Substitutions in a nanobody directed at an HPt domain-containing protein

The target was an HPt domain-containing protein from Thermodesulfobacteriota: MADLQWNRDFALEQTGGDEELLEELLELFTISSAGDLEELKAAVAAEDPEEVIKAAHSIKGASASLGIEAIRELALAMEEDARQGSIGVARSRLAELEDLLALVQRI

The starting nanobody, numbered sequentially along its chain, was: EVQLVESGGGLVQPGRSLTLSCAASGSIFGPPIYGWYRQAPGKQRELVAAIAGERTMYADSVKGRFTISRDNAKNSIYLQMNSLRPEDTALYYCARFPAENLLVVYWGQGTQVTVSS

Predicted complex (target, then binder):
Amino acid sequence: MADLQWNRDFALEQTGGDEELLEELLELFTISSAGDLEELKAAVAAEDPEEVIKAAHSIKGASASLGIEAIRELALAMEEDARQGSIGVARSRLAELEDLLALVQRI
Amino acid sequence: EVQLVESGGGLVQPGRSLTLSCAASGSIFGPPIYGWYRQAPGKQRELVAAIAGERTMYADSVKGRFTISRDNAKNSIYLQMNSLRPEDTALYYCARFPAENLLVVYWGQGTQVTVSS
Repeated sequence: MADLQWNRDFALEQTGGDEELLEELLELFTISSAGDLEELKAAVAAEDPEEVIKAAHSIKGASASLGIEAIRELALAMEEDARQGSIGVARSRLAELEDLLALVQRI
Repeated sequence: EVQLVESGGGLVQPGRSLTLSCAASGSIFGPPIYGWYRQAPGKQRELVAAIAGERTMYADSVKGRFTISRDNAKNSIYLQMNSLRPEDTALYYCARFPAENLLVVYWGQGTQVTVSS
């Protein structure tokens, strides 16, 4: 089973200990990241590093704020590679990102 | 500076409809997430609906009755509320979440919806 490496204690601390808010933010992350994933898929198909940067940056920021380390690290790798003009990391690891994002819906 | 102004609340009979509006102002980078929250007297604020791009989500209690939408040209977010029930009575708030940091939330001041026979 893929592992989100979710730091729940960090995420809960960021909400001031509000578990209900944390659940709501995870749901908001799900709908936002699904849109970013679609943008990322389109950017990879178009071989467009600038669009990869934008989508990956959004996913990285949202996952970092919620302590979802596996997604943050993967999005960072995609973003860094795209800033060098390459979409190779995004192309090769897109399926892994999609699997990780699906796991968030189950937590 | 981000500002959210809700409108469209009022007193309606059960079974009727209302449309709430949220006028957003201020510059934003990238598409934010918008949400409608509500808070009944003595209750905690709860998420009613949210929209991110073309994707929407709804609380179970309002699915099939409420629809969230947006008009980017008017920088406005709407909540169409159909088949209203007394338990929908609450102060309704518009919220904006920047996509790159979900912990930053901007709130409007709220618009009252009262459903009473």

Every structure and every effect on binding described here was computed rather than measured.

The first variant put isoleucine in place of the binder's Arg55, a CDR2 residue that lay against the target's Ile31 and Ala34 and formed a salt bridge with Glu38. With this substitution, the predicted complex was about as tight as before, so the starting design remained our reference. Isoleucine kept both nonpolar contacts, which suggested that the salt bridge added little.

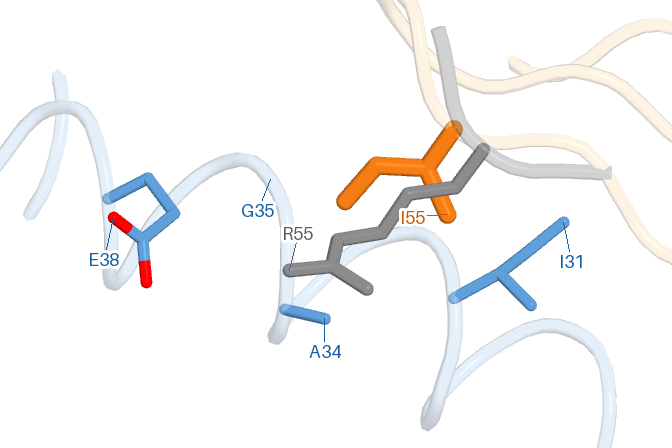
Isoleucine (orange) in place of Arg55 (gray), with target Ile31, Ala34 and Glu38 in blue. Dashes in these pictures mark polar contacts in a single prediction; the text goes by what most predictions agree on, which may be fewer bonds.

Next came valine in place of Arg55, with isoleucine in place of Met57, which rested on the target's Glu27 and Ile31. Taking on both brought a predicted loss of binding. The complex could not be modelled reliably, so contacts offered no explanation.

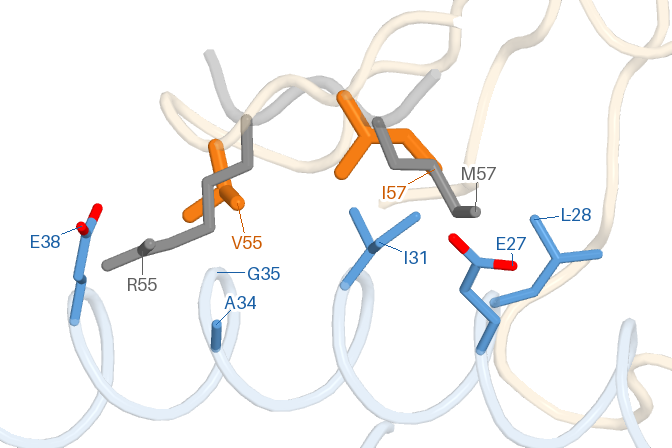
Valine and isoleucine in place of Arg55 and Met57, near target Glu27, Ile31 and Glu38.

Leucine in place of Met57 was then paired with tryptophan in place of Glu100, a CDR3 residue that only grazed the target's His57, Ser58, Gly61 and Ala62. Relative to the reference, the modelled interaction was neither stronger nor weaker. Leucine kept methionine's partners, while tryptophan made a backbone-to-backbone hydrogen bond with target Ala62.

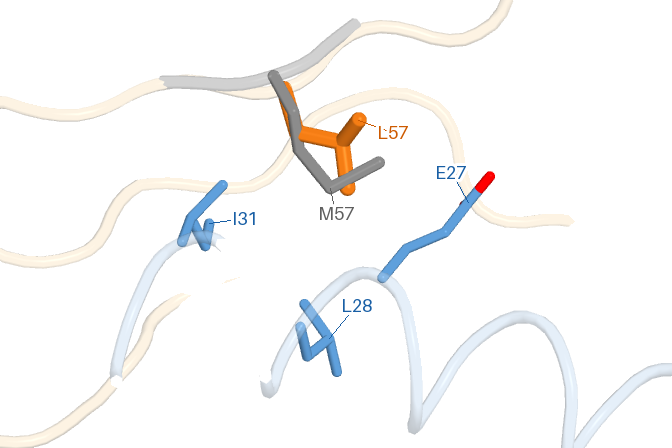
Leucine in place of Met57, near target Glu27, Leu28 and Ile31.

Another variant put glutamate in place of Arg55 and isoleucine in place of Met57, both neighbours of target Ile31. Predicted binding moved in neither direction. Glutamate still lay against the target's Ile31 and Ala34, isoleucine reached only Ile31, and the binder's Leu47 left target Glu24. The remaining packing was apparently enough.

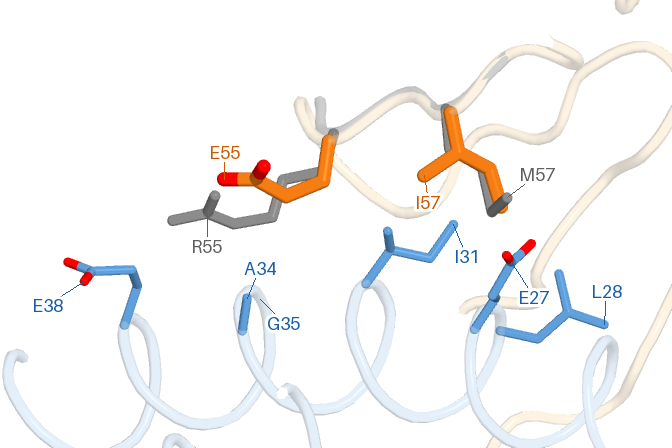
Glutamate and isoleucine in place of Arg55 and Met57, near target Glu27, Ile31 and Ala34.

Then came isoleucine in place of Ala50, a CDR2 residue just within reach of the target's Leu28 and Ile31. In this variant, the computed interaction was strongly disfavoured. No dependable binding arrangement emerged, perhaps because there was no room for a larger, branched side chain.

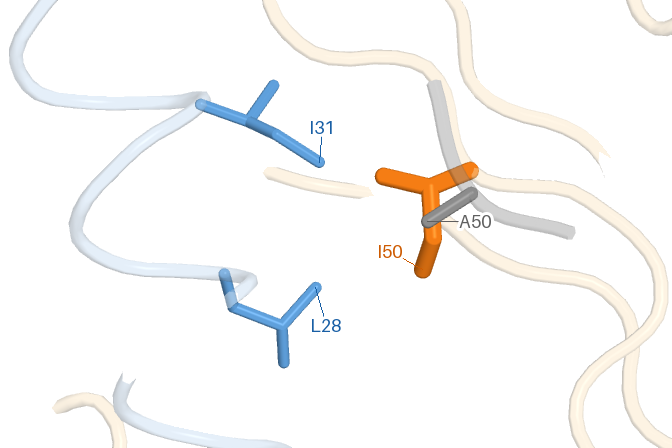
Isoleucine in place of Ala50, near target Leu28 and Ile31.

In CDR3, glutamine went in place of Asn101, which brushed target Ser65. This variant was predicted to bind about as well as the reference. Glutamine stayed just as peripheral, and the binder's Leu102 and Leu103 picked up target Leu66 and Leu25, respectively, to no evident benefit.

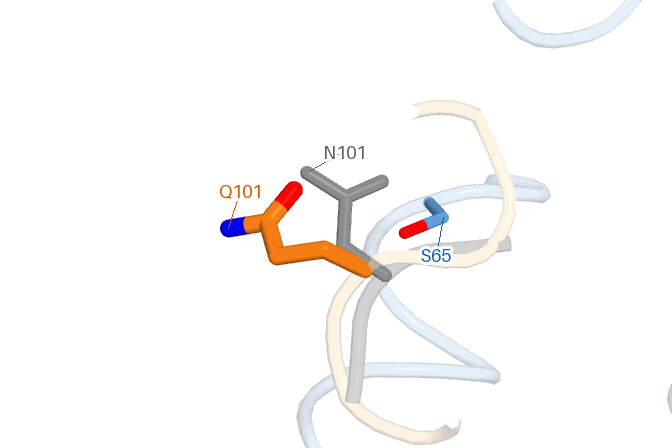
Glutamine in place of Asn101, near target Ser65.

Leucine in place of Met57, over the target's Glu27 and Ile31, was then tried alone. The predicted complex became tighter, and this variant became the reference. Leucine touched the same residues, and the binder's Leu47 lost target Glu24, so the contacts did not explain the gain. Being less flexible, leucine may have cost less to hold in place, a benefit that Trp100 had presumably offset earlier.

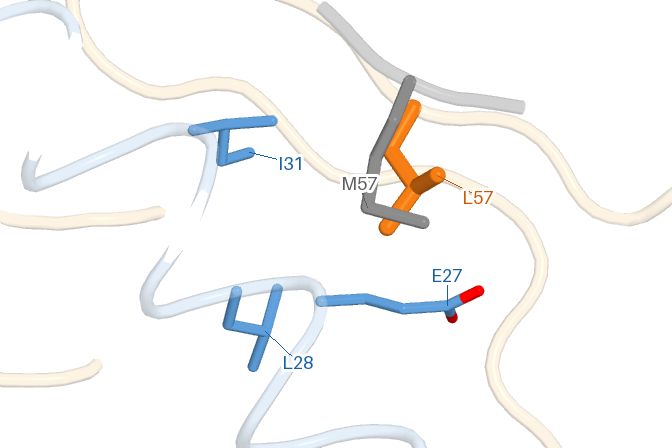
Leucine in place of Met57, near target Glu27, Leu28 and Ile31.

Next was aspartate in place of Glu100, which skimmed the target's Ser58, Gly61 and Ala62. The result was an improvement in predicted binding, and aspartate was carried forward. It settled against target His57 and formed a hydrogen bond with it, so the shorter side chain probably positioned the same charge better.

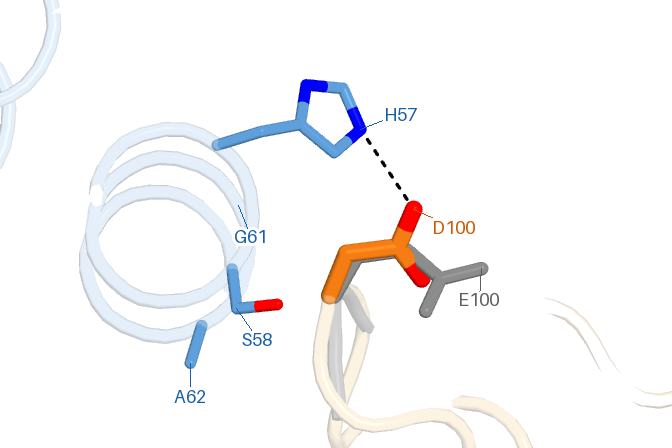
Aspartate in place of Glu100, near target His57, Ser58, Gly61 and Ala62.

Aspartate in place of Ile33, which met target Ser32 from CDR1, came with methionine in place of Leu102, which sat against the target's Phe29 and Ala62. Relative to the reference, the modelled interaction was far weaker. Yet methionine added the target's Leu28 and Leu66, and aspartate touched Leu28 and hydrogen-bonded to Ser32. Burying a charge beside a leucine may have outweighed these contacts, though neither substitution was tested alone.

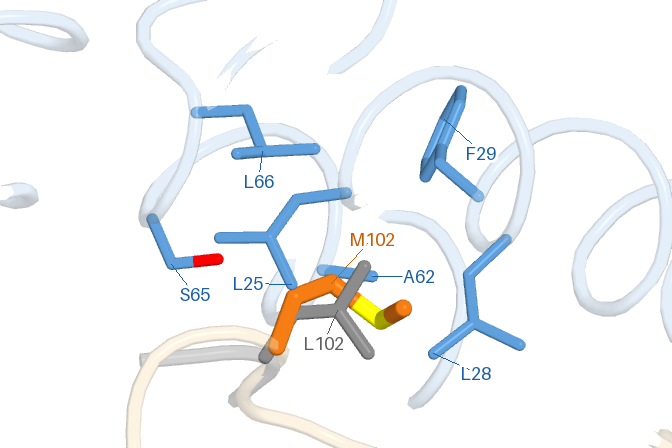
Methionine in place of Leu102, near target Leu28, Phe29, Ala62 and Leu66.

Glutamate in place of Arg55, the partner of target Glu38, was then combined with arginine in place of Phe97, a CDR3 residue lying on the target's Leu25 and Leu28. Predicted binding went sharply upward, and both substitutions entered the reference. Glu55 kept the packing without the salt bridge. Arg97 still touched Leu28 and formed a salt bridge with target Glu24, which also gained a hydrogen bond from the binder's framework Tyr37. That polar network was a plausible source of the gain.

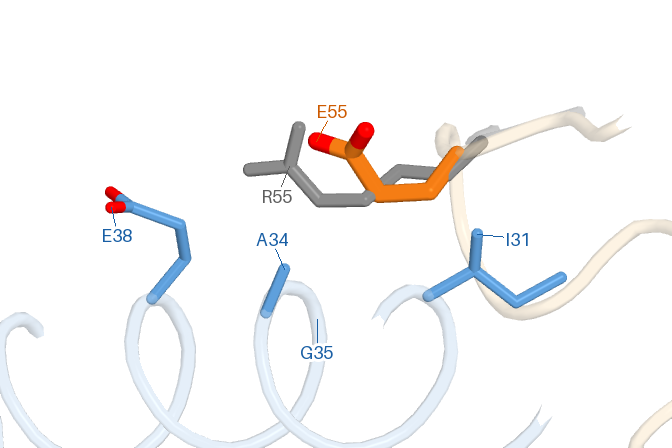
Glutamate in place of Arg55, near target Ile31, Ala34 and Glu38.

Arginine then went back in place of Glu55, against the target's Ile31 and Ala34. The computed interaction was essentially unaffected, and the reference kept glutamate. The salt bridge to target Glu38 returned, while the binder's Ile33 gained target Leu28 and its Leu57 lost target Ile31. Since either charge served at position 55, the preceding gain could be credited to Arg97.

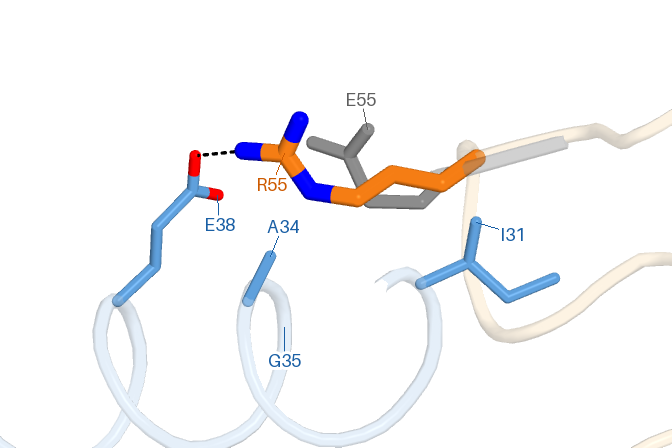
Arginine in place of Glu55, near target Ile31, Ala34 and Glu38.

On the same patch, tyrosine went in place of Glu55. This variant was expected to be about as good a binder as the reference. The ring extended the contact to the target's Gly35 and Glu38, but covering more of this helix seemed to earn nothing.

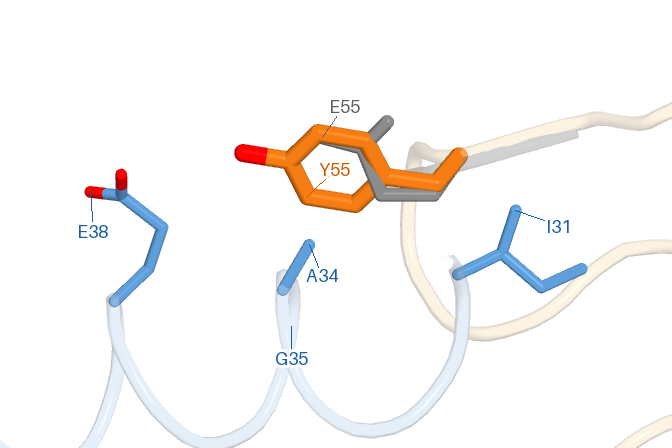
Tyrosine in place of Glu55, near target Ile31, Ala34, Gly35 and Glu38.

Serine in place of Glu55 came with phenylalanine in place of Asn101, which by now hydrogen-bonded to target Ser65. With these introduced, the predicted complex was weaker. Serine no longer reached target Ala34, phenylalanine hardly met Ser65, and the binder's Leu102 and Leu103 lost their hold on Ser65 too. Either site could have been responsible.

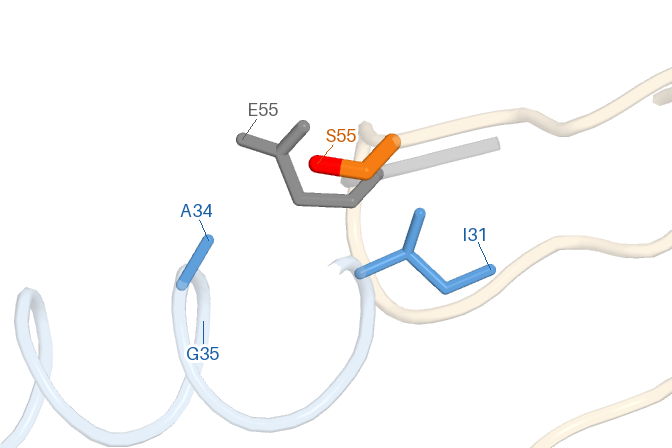
Serine in place of Glu55, near target Ile31, Ala34 and Gly35.

Then came valine in place of Ile33, which leaned on target Ser32, with arginine in place of Glu55, over target Ile31 and Ala34. Taking on the pair improved predicted binding, and both were kept. Valine met target Leu28, and arginine packed as glutamate had, without a salt bridge. The binder's Ala99 and Asp100 gained backbone hydrogen bonds to target Ser58 and Ala62, while its Leu102 gained Leu28 and lost a backbone bond to Ser65. Arginine alone had changed little, so the smaller valine probably mattered, perhaps by letting CDR3 settle differently.

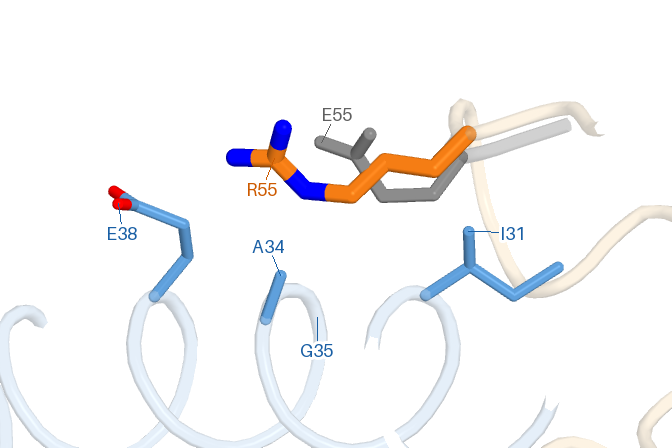
Arginine in place of Glu55, near target Ile31, Ala34 and Glu38.

Leucine in place of Ala99, whose backbone bonded to target Ser58, was paired with isoleucine in place of Asn101, then only grazing target Ala62 and Ser65. Against the reference, the modelled interaction was much weaker. Leucine met target Ser32 instead, and isoleucine stayed marginal. The binder's Asp100 lost its hydrogen bond to His57, and its Phe29 and Val33 came off target Ser58 and Leu28. Added bulk may have displaced both loops.

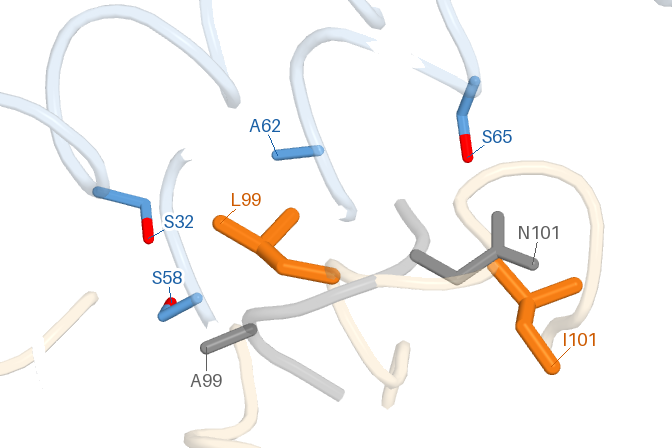
Leucine and isoleucine in place of Ala99 and Asn101, near target Ser32, Ser58, Ala62 and Ser65.

Valine in place of Arg55 came with tyrosine in place of Leu57, where the old residues together covered the target's Glu27, Ile31 and Ala34. This variant was predicted to be a worse binder than the reference. Both positions kept their partners, and the binder's Leu47 gained target Leu28, but its Val33 and Leu103 lost target Leu28 and Leu25. The new shapes may have shifted the whole nanobody.

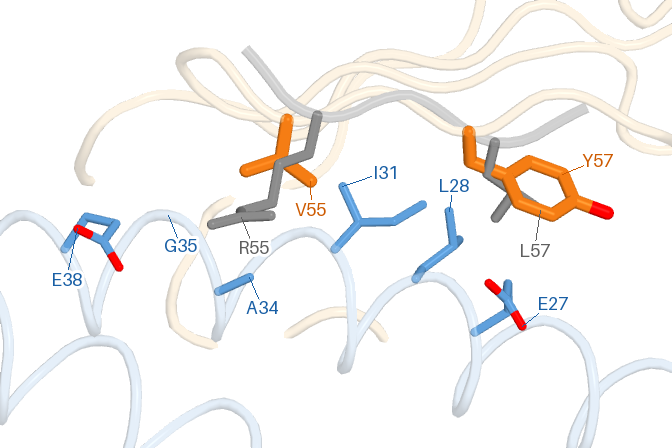
Valine and tyrosine in place of Arg55 and Leu57, near target Glu27, Ile31 and Ala34.

The best design overall differed from the start by Val33, Leu57, Arg97 and Asp100. It was predicted to bind far better, with a confidently modelled interface, and its sequence was: EVQLVESGGGLVQPGRSLTLSCAASGSIFGPPVYGWYRQAPGKQRELVAAIAGERTLYADSVKGRFTISRDNAKNSIYLQMNSLRPEDTALYYCARRPADNLLVVYWGQGTQVTVSS

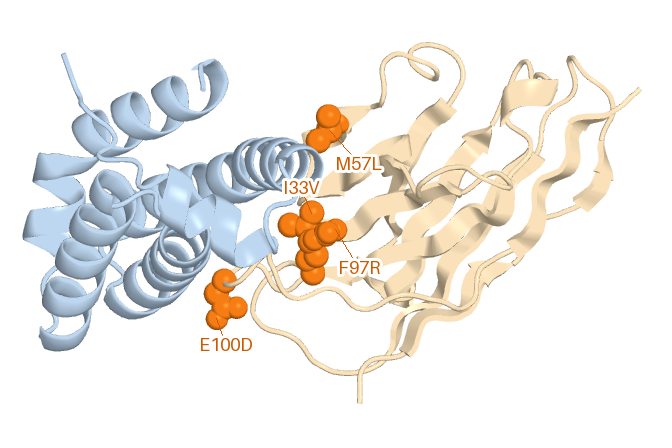
The final complex, with the target pale blue, the binder pale orange and the side chains that differ from the start as orange spheres.

So what did this target want from a binder? The predictions favoured nonpolar packing along its helices, with the binder's Val33 on target Leu28, Ala52 and Leu57 on target Ile31, and Leu102 and Leu103 across target Leu25, Leu28 and Phe29. They also favoured well-placed polar partners, above all Arg97, joined by Tyr37, for target Glu24, and the short Asp100 for target His57. Binder position 55 accepted either charge, isoleucine or tyrosine, each reaching target Ile31 and Ala34.

The predictions argued against the bulk of isoleucine at binder position 50. Less certainly, because these substitutions came in pairs, they also disfavoured aspartate at 33 with methionine at 102, larger nonpolar residues at 99 and 101, valine or serine at 55, and tyrosine at 57.